Designing a minibinder for a bacteriophage CI repressor helix-turn-helix domain

The target is a bacteriophage CI repressor helix-turn-helix domain protein.

Target sequence: MEITNTIFETLLTKNNFMKKDFAQYSKIPYDTVVGWKKKGYVPPYAMVILKDMIYRKKLDEETEKLLKRNLQPMINQNHNLTKTEENRLKSIFWGTNFTIEDILNGIKEKNQKILKKIEENLPLNLQKQILGKLNYA

Starting binder sequence: SLDDLYEELAFAFSDGKVSQEEFNALLKYYLAKEKGKGAATPEDFAEVMRVVKDNPVARSLLERMAAQ

Structure prediction before any mutation:
């Protein structure tokens, strides 16, 4: 059964895919994928590929969730910060995609974006306390 | 979720597990449900059920859409 191009595009959008992403995944030329809009329908093989593409994305997301859930206690064991200190650090990065692990790794690697944001948003005594606990130097 | 049921409907139709008539009825109900509370009435459900009652795949989709 053939699916309308509108349904195909809706499935892409709901899964945060662009037609470019589908063309790269499927190895179908981008111009061919775009051309299905003029036809009004997509070929059945496109739906088979899209199903696989969506499934793999959801599987990767579920795998990532399981890894983070199982690794969270180990990550917390790798630093000496209190929960209050950890929460204060997270709050200055509010609205970013940084996890606490990203922030701590950035400190260890002397990432200047992260260090500058800490310098600008924490009192100096708290900066010294947190960086001292993480053996920064 | 309602988005997951949309995907199941689209792939069920593509796979030939629901007919064109069943797909059209379910899609209409889905769109009414997506508009929000009260837009998909018990009469809408009953009308779609008459179309899909003999197809377990289509009936399951309807019942799960209604539960959202």
């Amino acid at each position: 059964m053939e699916i309308t191009n509108t349904i195909f595009e809706t499935l892409l959008t709901k899964n945060n895919f662009m037609k470019k992403d589908f063309a790269q995944y499927s190895k179908i030329p981008y111009d061919t994928v775009v051309g299905w809009k003029k036809k009004g329908y997509v070929p059945p093989y496109a739906m088979v590929i899209l199903k696989d593409m969506i499934y793999r994305k959801k599987l990767d997301e579920e795998t990532e969730k399981l890894l983070k859930r199982n690794l969270q206690p180990m990550i917390n064991q790798n630093h000496n910060l209190t929960k209050t200190e950890e929460n204060r650090l997270k709050s200055i990065f509010w609205g970013t995609n940084f996890t606490i692990e990203d922030i701590l790794n950035g400190i260890k690697e002397k990432n200047q974006k992260i260090l500058k944001k800490i310098e600008e948003n924490l009192p100096l005594n708290l900066q010294k306390q947190i960086l001292g606990k993480l053996n920064y130097a | 979720s309602l988005d997951d049921l949309y995907e199941e409907l689209a792939f069920a139709f593509s796979d030939g597990k629901v007919s064109q008539e069943e797909f059209n009825a379910l899609l209409k109900y889905y769109l009414a449900k997506e508009k929000g509370k009260g837009a998909a009435t018990p009469e809408d459900f009953a009308e779609v059920m008459r179309v899909v009652k003999d197809n377990p795949v289509a009936r399951s989709l309807l019942e799960r859409m209604a539960a959202q």

Every structure and outcome below is computed by a structural model, so the effects are plausible predictions that have not been checked by measurement.

1. The first variant makes the edit F13Y in the binder's first helix, and it ranks about level with the starting design. The phenylalanine rests against the target's M1 and I3, and tyrosine keeps both while also reaching the target's I7. Both side chains offer an aromatic ring to these nonpolar residues, which may be why the added hydroxyl matters little. The starting design remains the best design so far.

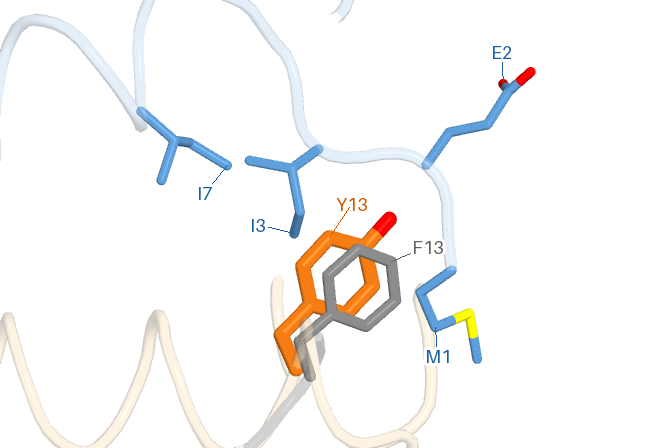
The F13Y edit, with the old side chain in gray, the new one in orange, and target residues M1, E2, I3 and I7 in blue. Here and below, any dashes link polar atoms that lie close in one sampled model; the text follows the consensus of the predictions, so the two can differ.

2. With E7T, also in the first helix, predicted binding is stronger. The glutamate lies against the target's L11, hydrogen bonds to its N15 and forms a salt bridge with its K58. Threonine gives up the salt bridge, keeps the other two interactions and adds contact with the target's I54. Its short, branched side chain carries both a hydroxyl and a methyl group, which seems to suit a spot that is partly polar and partly greasy. Elsewhere, the binder's Y30 settles against the target's K14, and the binder's S14 loses touch with the target's M47. E7T is carried forward.

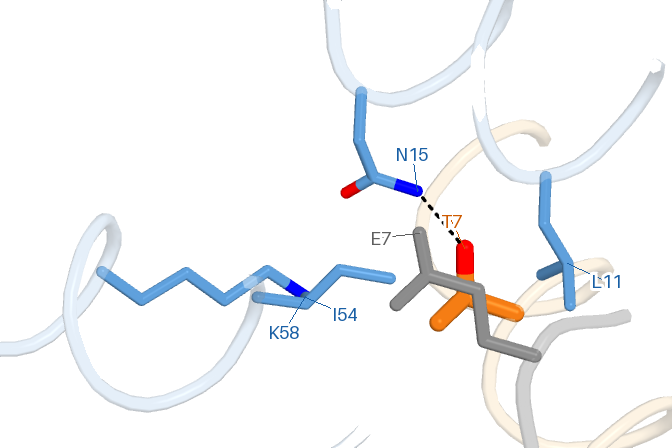
The E7T edit with target residues L11, N15, I54 and K58.

3. Next comes D15W in the first helix, and the variant ranks lower than the best design so far. The aspartate forms a salt bridge with the target's K51. Tryptophan spreads across the target's M47, V48 and K51, but has no charge to pair with the lysine, and the binder's T7 loses its contact with the target's I54. The extra surface covered apparently does not repay these losses, and D15 stays.

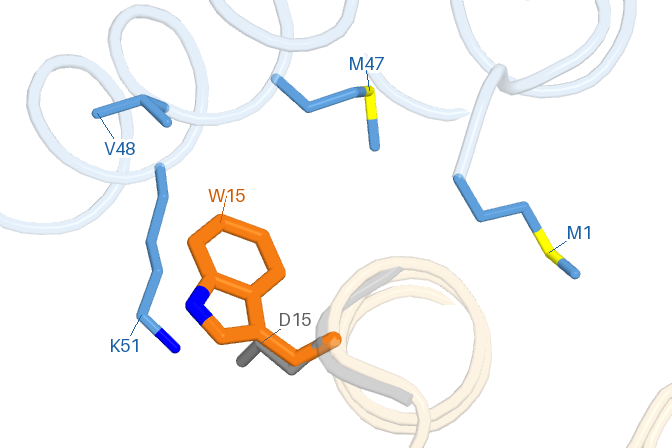
The D15W edit beside target residues M1, M47, V48 and K51.

4. Combining T7D and D15R makes the design far less likely to bind, by the model. The binder can no longer be placed reliably on the target, so only the old contacts offer clues. T7D puts a charge where threonine meets the target's nonpolar L11 and I54, while D15R turns the partner of the target's K51 from negative to positive. Either could do harm, and neither is kept.

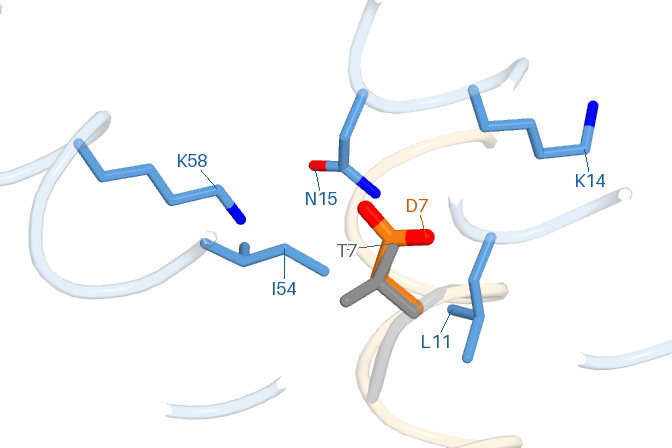
The T7D edit, overlaid on the earlier design's pose, with target residues L11, K14, N15, I54 and K58.

5. This variant pairs Y6L in the first helix with G38D in a loop, and it ranks far lower. In the best design so far, the binder's Y6 lies across the target's T10, L11 and K14, whereas the binder's G38 has no lasting contact with the target. The model finds no dependable arrangement for the edited complex. Losing the ring is a natural suspect, but replacing a flexible glycine can also strain a loop, and this variant cannot separate the two. Both edits are dropped.

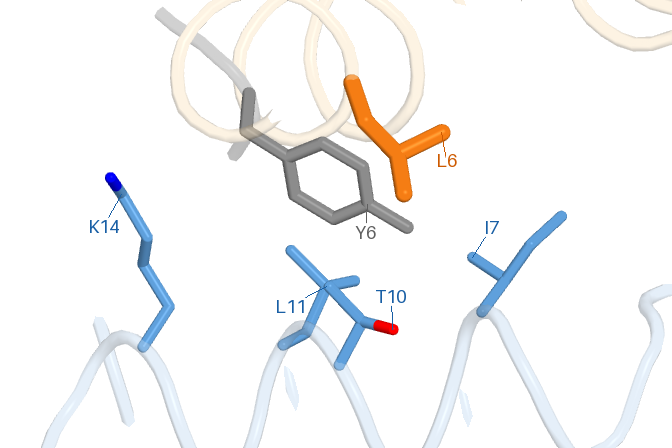
The Y6L edit with target residues I7, T10, L11 and K14.

6. On its own, Y6E leaves predicted binding much weaker. How this variant would sit on the target is uncertain. A glutamate might in principle pair with the target's K14, but it lacks the broad face that tyrosine lays over the target's T10 and L11, and that packing probably matters more than an added charge.

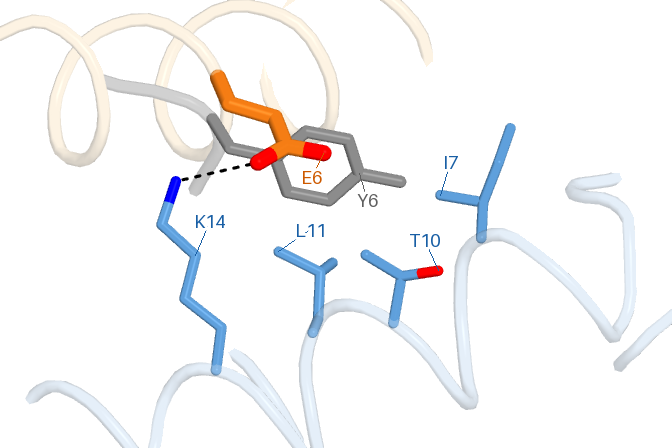
The Y6E edit near target residues I7, T10, L11 and K14.

7. The edit F11H, in the first helix, sends the design far down the ranking. The binder's F11 nestles among the target's L11, M47, L50, K51 and I54, a largely hydrophobic patch. With histidine there, no convincing bound structure emerges. Histidine is aromatic too, but it is smaller and more polar, and burying its nitrogens without hydrogen bond partners is likely to be costly. The phenylalanine is retained.

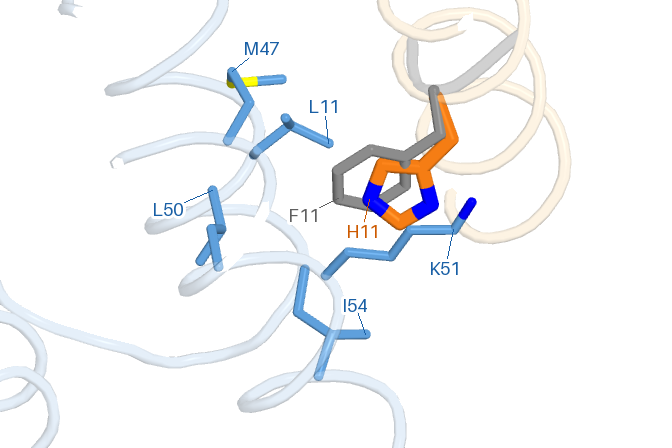
The F11H edit, overlaid on the earlier design's pose, among target residues L11, M47, L50, K51 and I54.

8. Y6L returns, now with V51E in the third helix, and the model rates the variant much less likely to bind. The binder's V51 makes no consistent contact with the target, so any effect there might come through the binder's own fold. The predicted complex is too uncertain to show new contacts. Two poor variants now share Y6L, which points toward that edit without isolating it. Neither edit goes forward.

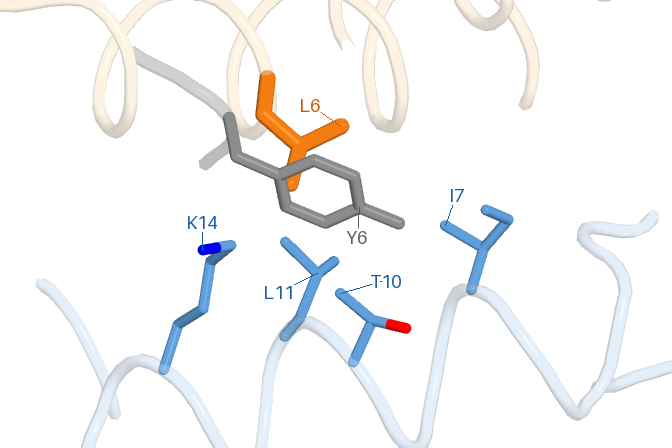
The Y6L edit alongside target residues I7, T10, L11 and K14.

9. With Y6R, the design ranks far below the best design so far. The model cannot settle on a binding position. Arginine has the length to span the site, but it replaces an aromatic ring with a flexible chain and brings a positive charge close to the target's K14. Since both charges fare badly at binder position 6, the missing ring is the simplest shared explanation.

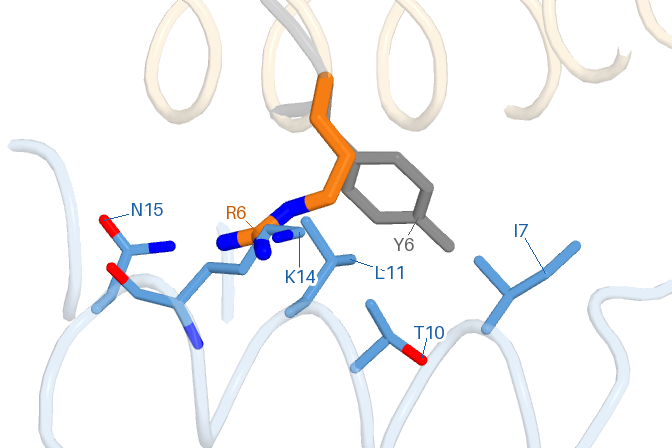
The Y6R edit, overlaid on the earlier design's pose, with target residues I7, T10, L11, K14 and N15.

10. F13Y and D15E are made together, and the variant ranks higher. In the best design so far, the binder's F13 touches only I3 of the target, while Y13 reaches its M1, I3 and I7. Glutamate, one carbon longer than aspartate, keeps the salt bridge to the target's K51 and also lies against that lysine. The binder's F11 picks up the target's Y55 as well. F13Y made little difference in the starting design, so the gain may come from D15E or from the combination, but D15E is not tested alone. Both edits join E7T in the best design so far.

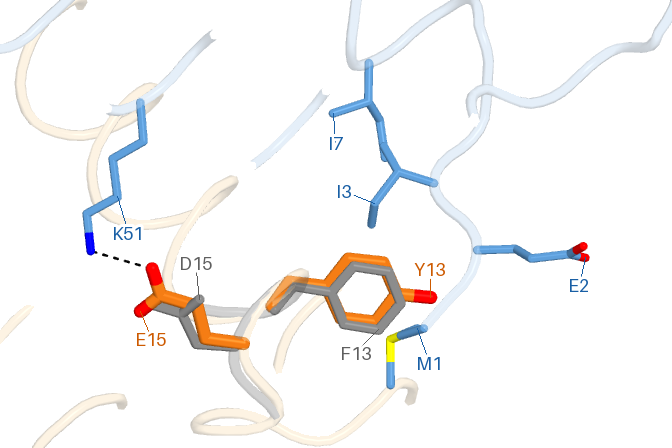
The F13Y and D15E edits with target residues M1, E2, I3, I7 and K51.

11. Two edits in the first helix, A10I and E15T, give much weaker predicted binding. The binder's small A10 sits against the target's L11, where isoleucine may be too bulky, and threonine at binder position 15 cannot form a salt bridge with the target's K51. There is no trustworthy structure of this complex, and the share of each edit is unknown. Both are discarded.

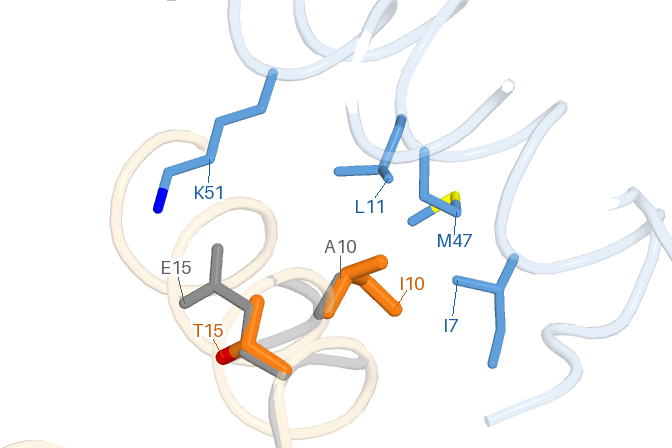
The A10I and E15T edits, overlaid on the earlier design's pose, with target residues I7, L11, M47 and K51.

12. Now Y6L is made alone, and it ranks far lower. Leucine still meets the target's L11 and K14 but no longer reaches its T10. The change also spreads: the binder's T7 and F11 both lose the target's L11, and F11 loses the target's Y55. The binder's S14 gains a backbone hydrogen bond to the target's M1 and a contact with its M47, which evidently do not compensate. Y6L is thus enough to cause a large drop, suggesting that hydrophobicity alone falls short here and that the flat tyrosine ring helps seat the whole helix.

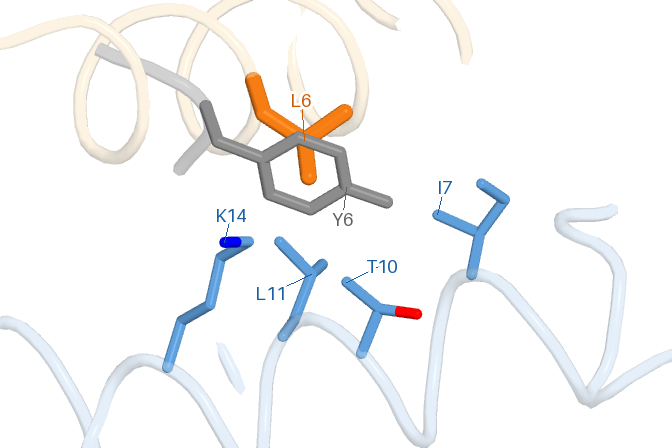
The Y6L edit facing target residues I7, T10, L11 and K14.

13. Predicted binding falls sharply with F11M. Methionine holds on to the target's M47, L50 and K51 but loses its L11, I54 and Y55. Nearby, the binder's Y13 slips off the target's I7, and the binder's S14 trades the target's I3 for its M47 and a backbone hydrogen bond to its M1. Taken with F11H, this suggests that the patch needs a side chain that is both nonpolar and broad. The binder keeps F11.

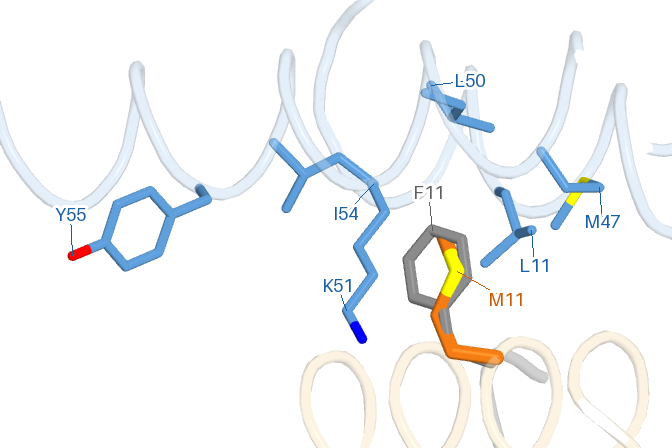
The F11M edit among target residues L11, M47, L50, K51, I54 and Y55.

14. After E15Q, the design is far less likely to bind, by the model. Glutamine is nearly the same size as glutamate but neutral, so this is a fairly clean test of charge. The salt bridge disappears, the side chain only grazes the target's K51, and the binder's F11 loses the target's Y55. The negative charge appears to be what holds this residue against the lysine, and E15 stays.

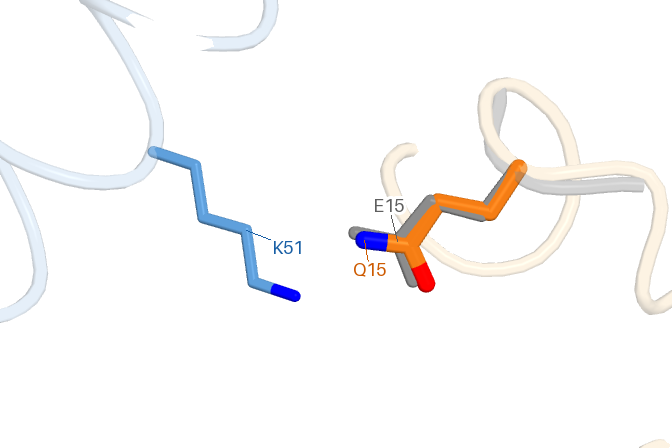
The E15Q edit next to target residue K51.

15. The edit D3T, near the start of the first helix, leaves the ranking essentially unchanged. The aspartate both touches the target's K14 and forms a salt bridge with it, while threonine keeps only the touch. This salt bridge seems dispensable, perhaps because the binder's E34 also pairs with the same lysine. With no clear gain, the edit is not adopted.

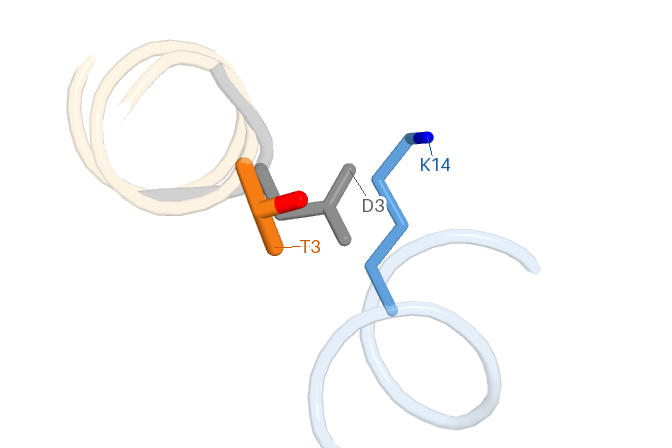
The D3T edit next to target residue K14.

16. In the second helix, F23I weakens predicted binding. The phenylalanine leans on the target's I7, which the shorter isoleucine scarcely reaches, and the binder's Y13 loses its contact with that residue too. Covering the target's I7 from this helix probably takes a larger side chain, and the edit is set aside.

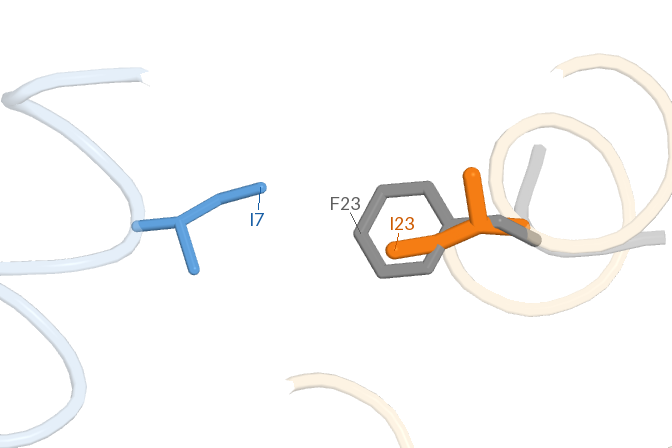
The F23I edit with target residue I7.

17. The T7Q variant ranks lower than the best design so far. Glutamine preserves the contact with the target's L11 and the hydrogen bond to its N15, but misses its I54, just as the original glutamate does. The binder's F11, Y13 and Y30 also lose their packing against the target's Y55, I7 and K14, respectively. Compact threonine may let the two surfaces fit more closely than a long polar side chain allows, and it stays in place.

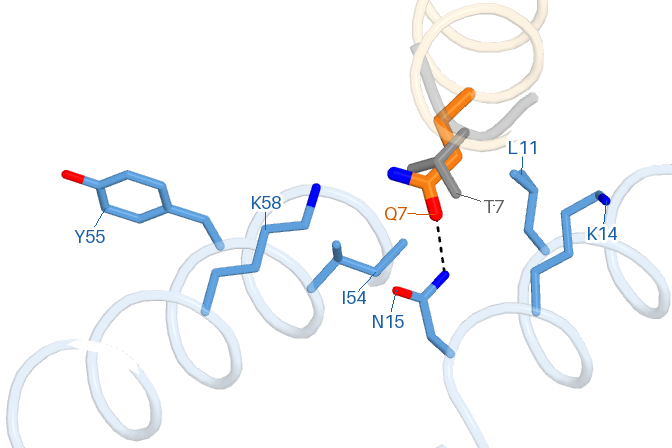
The T7Q edit with target residues L11, K14, N15, I54, Y55 and K58.

18. Reversing a charge with E15R makes predicted binding far weaker. The glutamate's salt bridge to the target's K51 is no longer possible, and the model gives no reliable placement for the binder. Repulsion between arginine and lysine is a likely contributor. The result agrees with the other variants at binder position 15, where every one that removes the negative charge ranks lower.

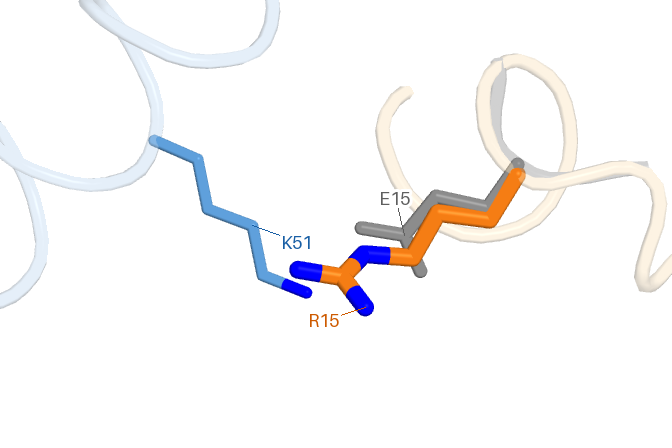
The E15R edit, overlaid on the earlier design's pose, with target residue K51.

19. With F23W in the second helix, the design is more likely to bind, by the model. Tryptophan rests on the target's I7 just as phenylalanine does, so the contacts alone do not explain the gain. The larger ring may cover that residue more fully, which would fit the decline with the smaller isoleucine. F23W is kept.

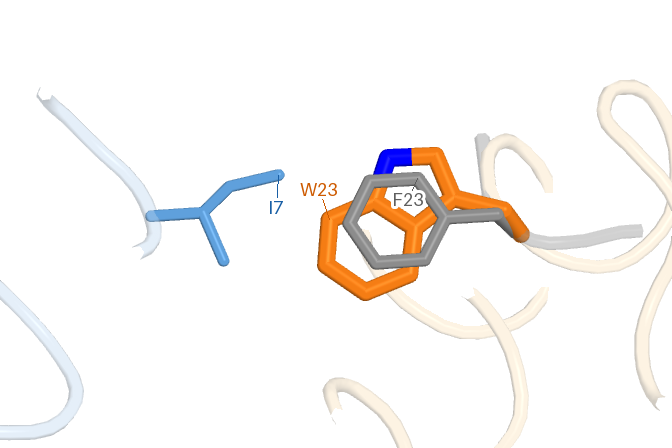
The F23W edit with target residue I7.

The best design overall carries E7T, F13Y, D15E and F23W. It ranks far higher than the starting design, and the model is confident in its predicted interface.

Final binder sequence: SLDDLYTELAFAYSEGKVSQEEWNALLKYYLAKEKGKGAATPEDFAEVMRVVKDNPVARSLLERMAAQ

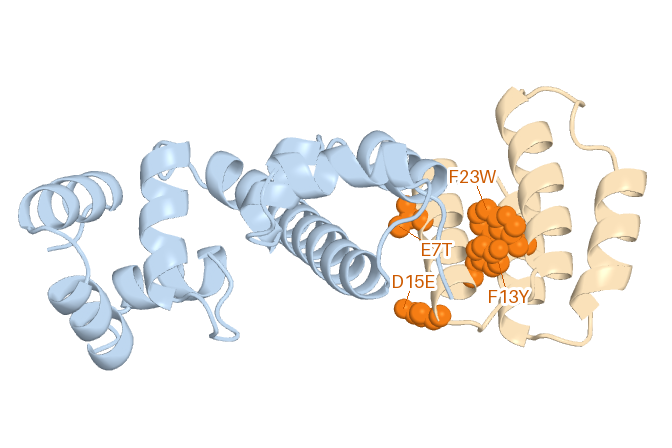
The whole final complex, with the target in pale blue, the binder in pale orange, and side chains that differ from the start as orange spheres.

For this target, the predictions favor a binder whose first helix lays aromatic rings on a mostly hydrophobic surface. The binder's Y6 covers the target's T10, L11 and K14, and the binder's F11 fills the patch formed by the target's L11, M47, L50, K51, I54 and Y55. Between them, binder position 7 does best with a compact threonine, which hydrogen bonds to the target's N15 while touching its L11 and I54. Around the target's I7, a large ring is preferred at binder position 23, with tryptophan the best of those tried, and either tyrosine or phenylalanine serves at binder position 13.

The predictions also favor a negative charge at binder position 15, opposite the target's K51, with glutamate in the best design. Other salt bridges count for less, since those from binder positions 3 and 7 can be given up for threonine without a predicted penalty. The edits to avoid are those that put an aliphatic or charged side chain at binder position 6, a more polar or more flexible one at 11, a long polar one at 7, a smaller one at 23, or a neutral or positive one at 15. Added bulk at binder position 10 deserves caution too, although it is tried only alongside another edit.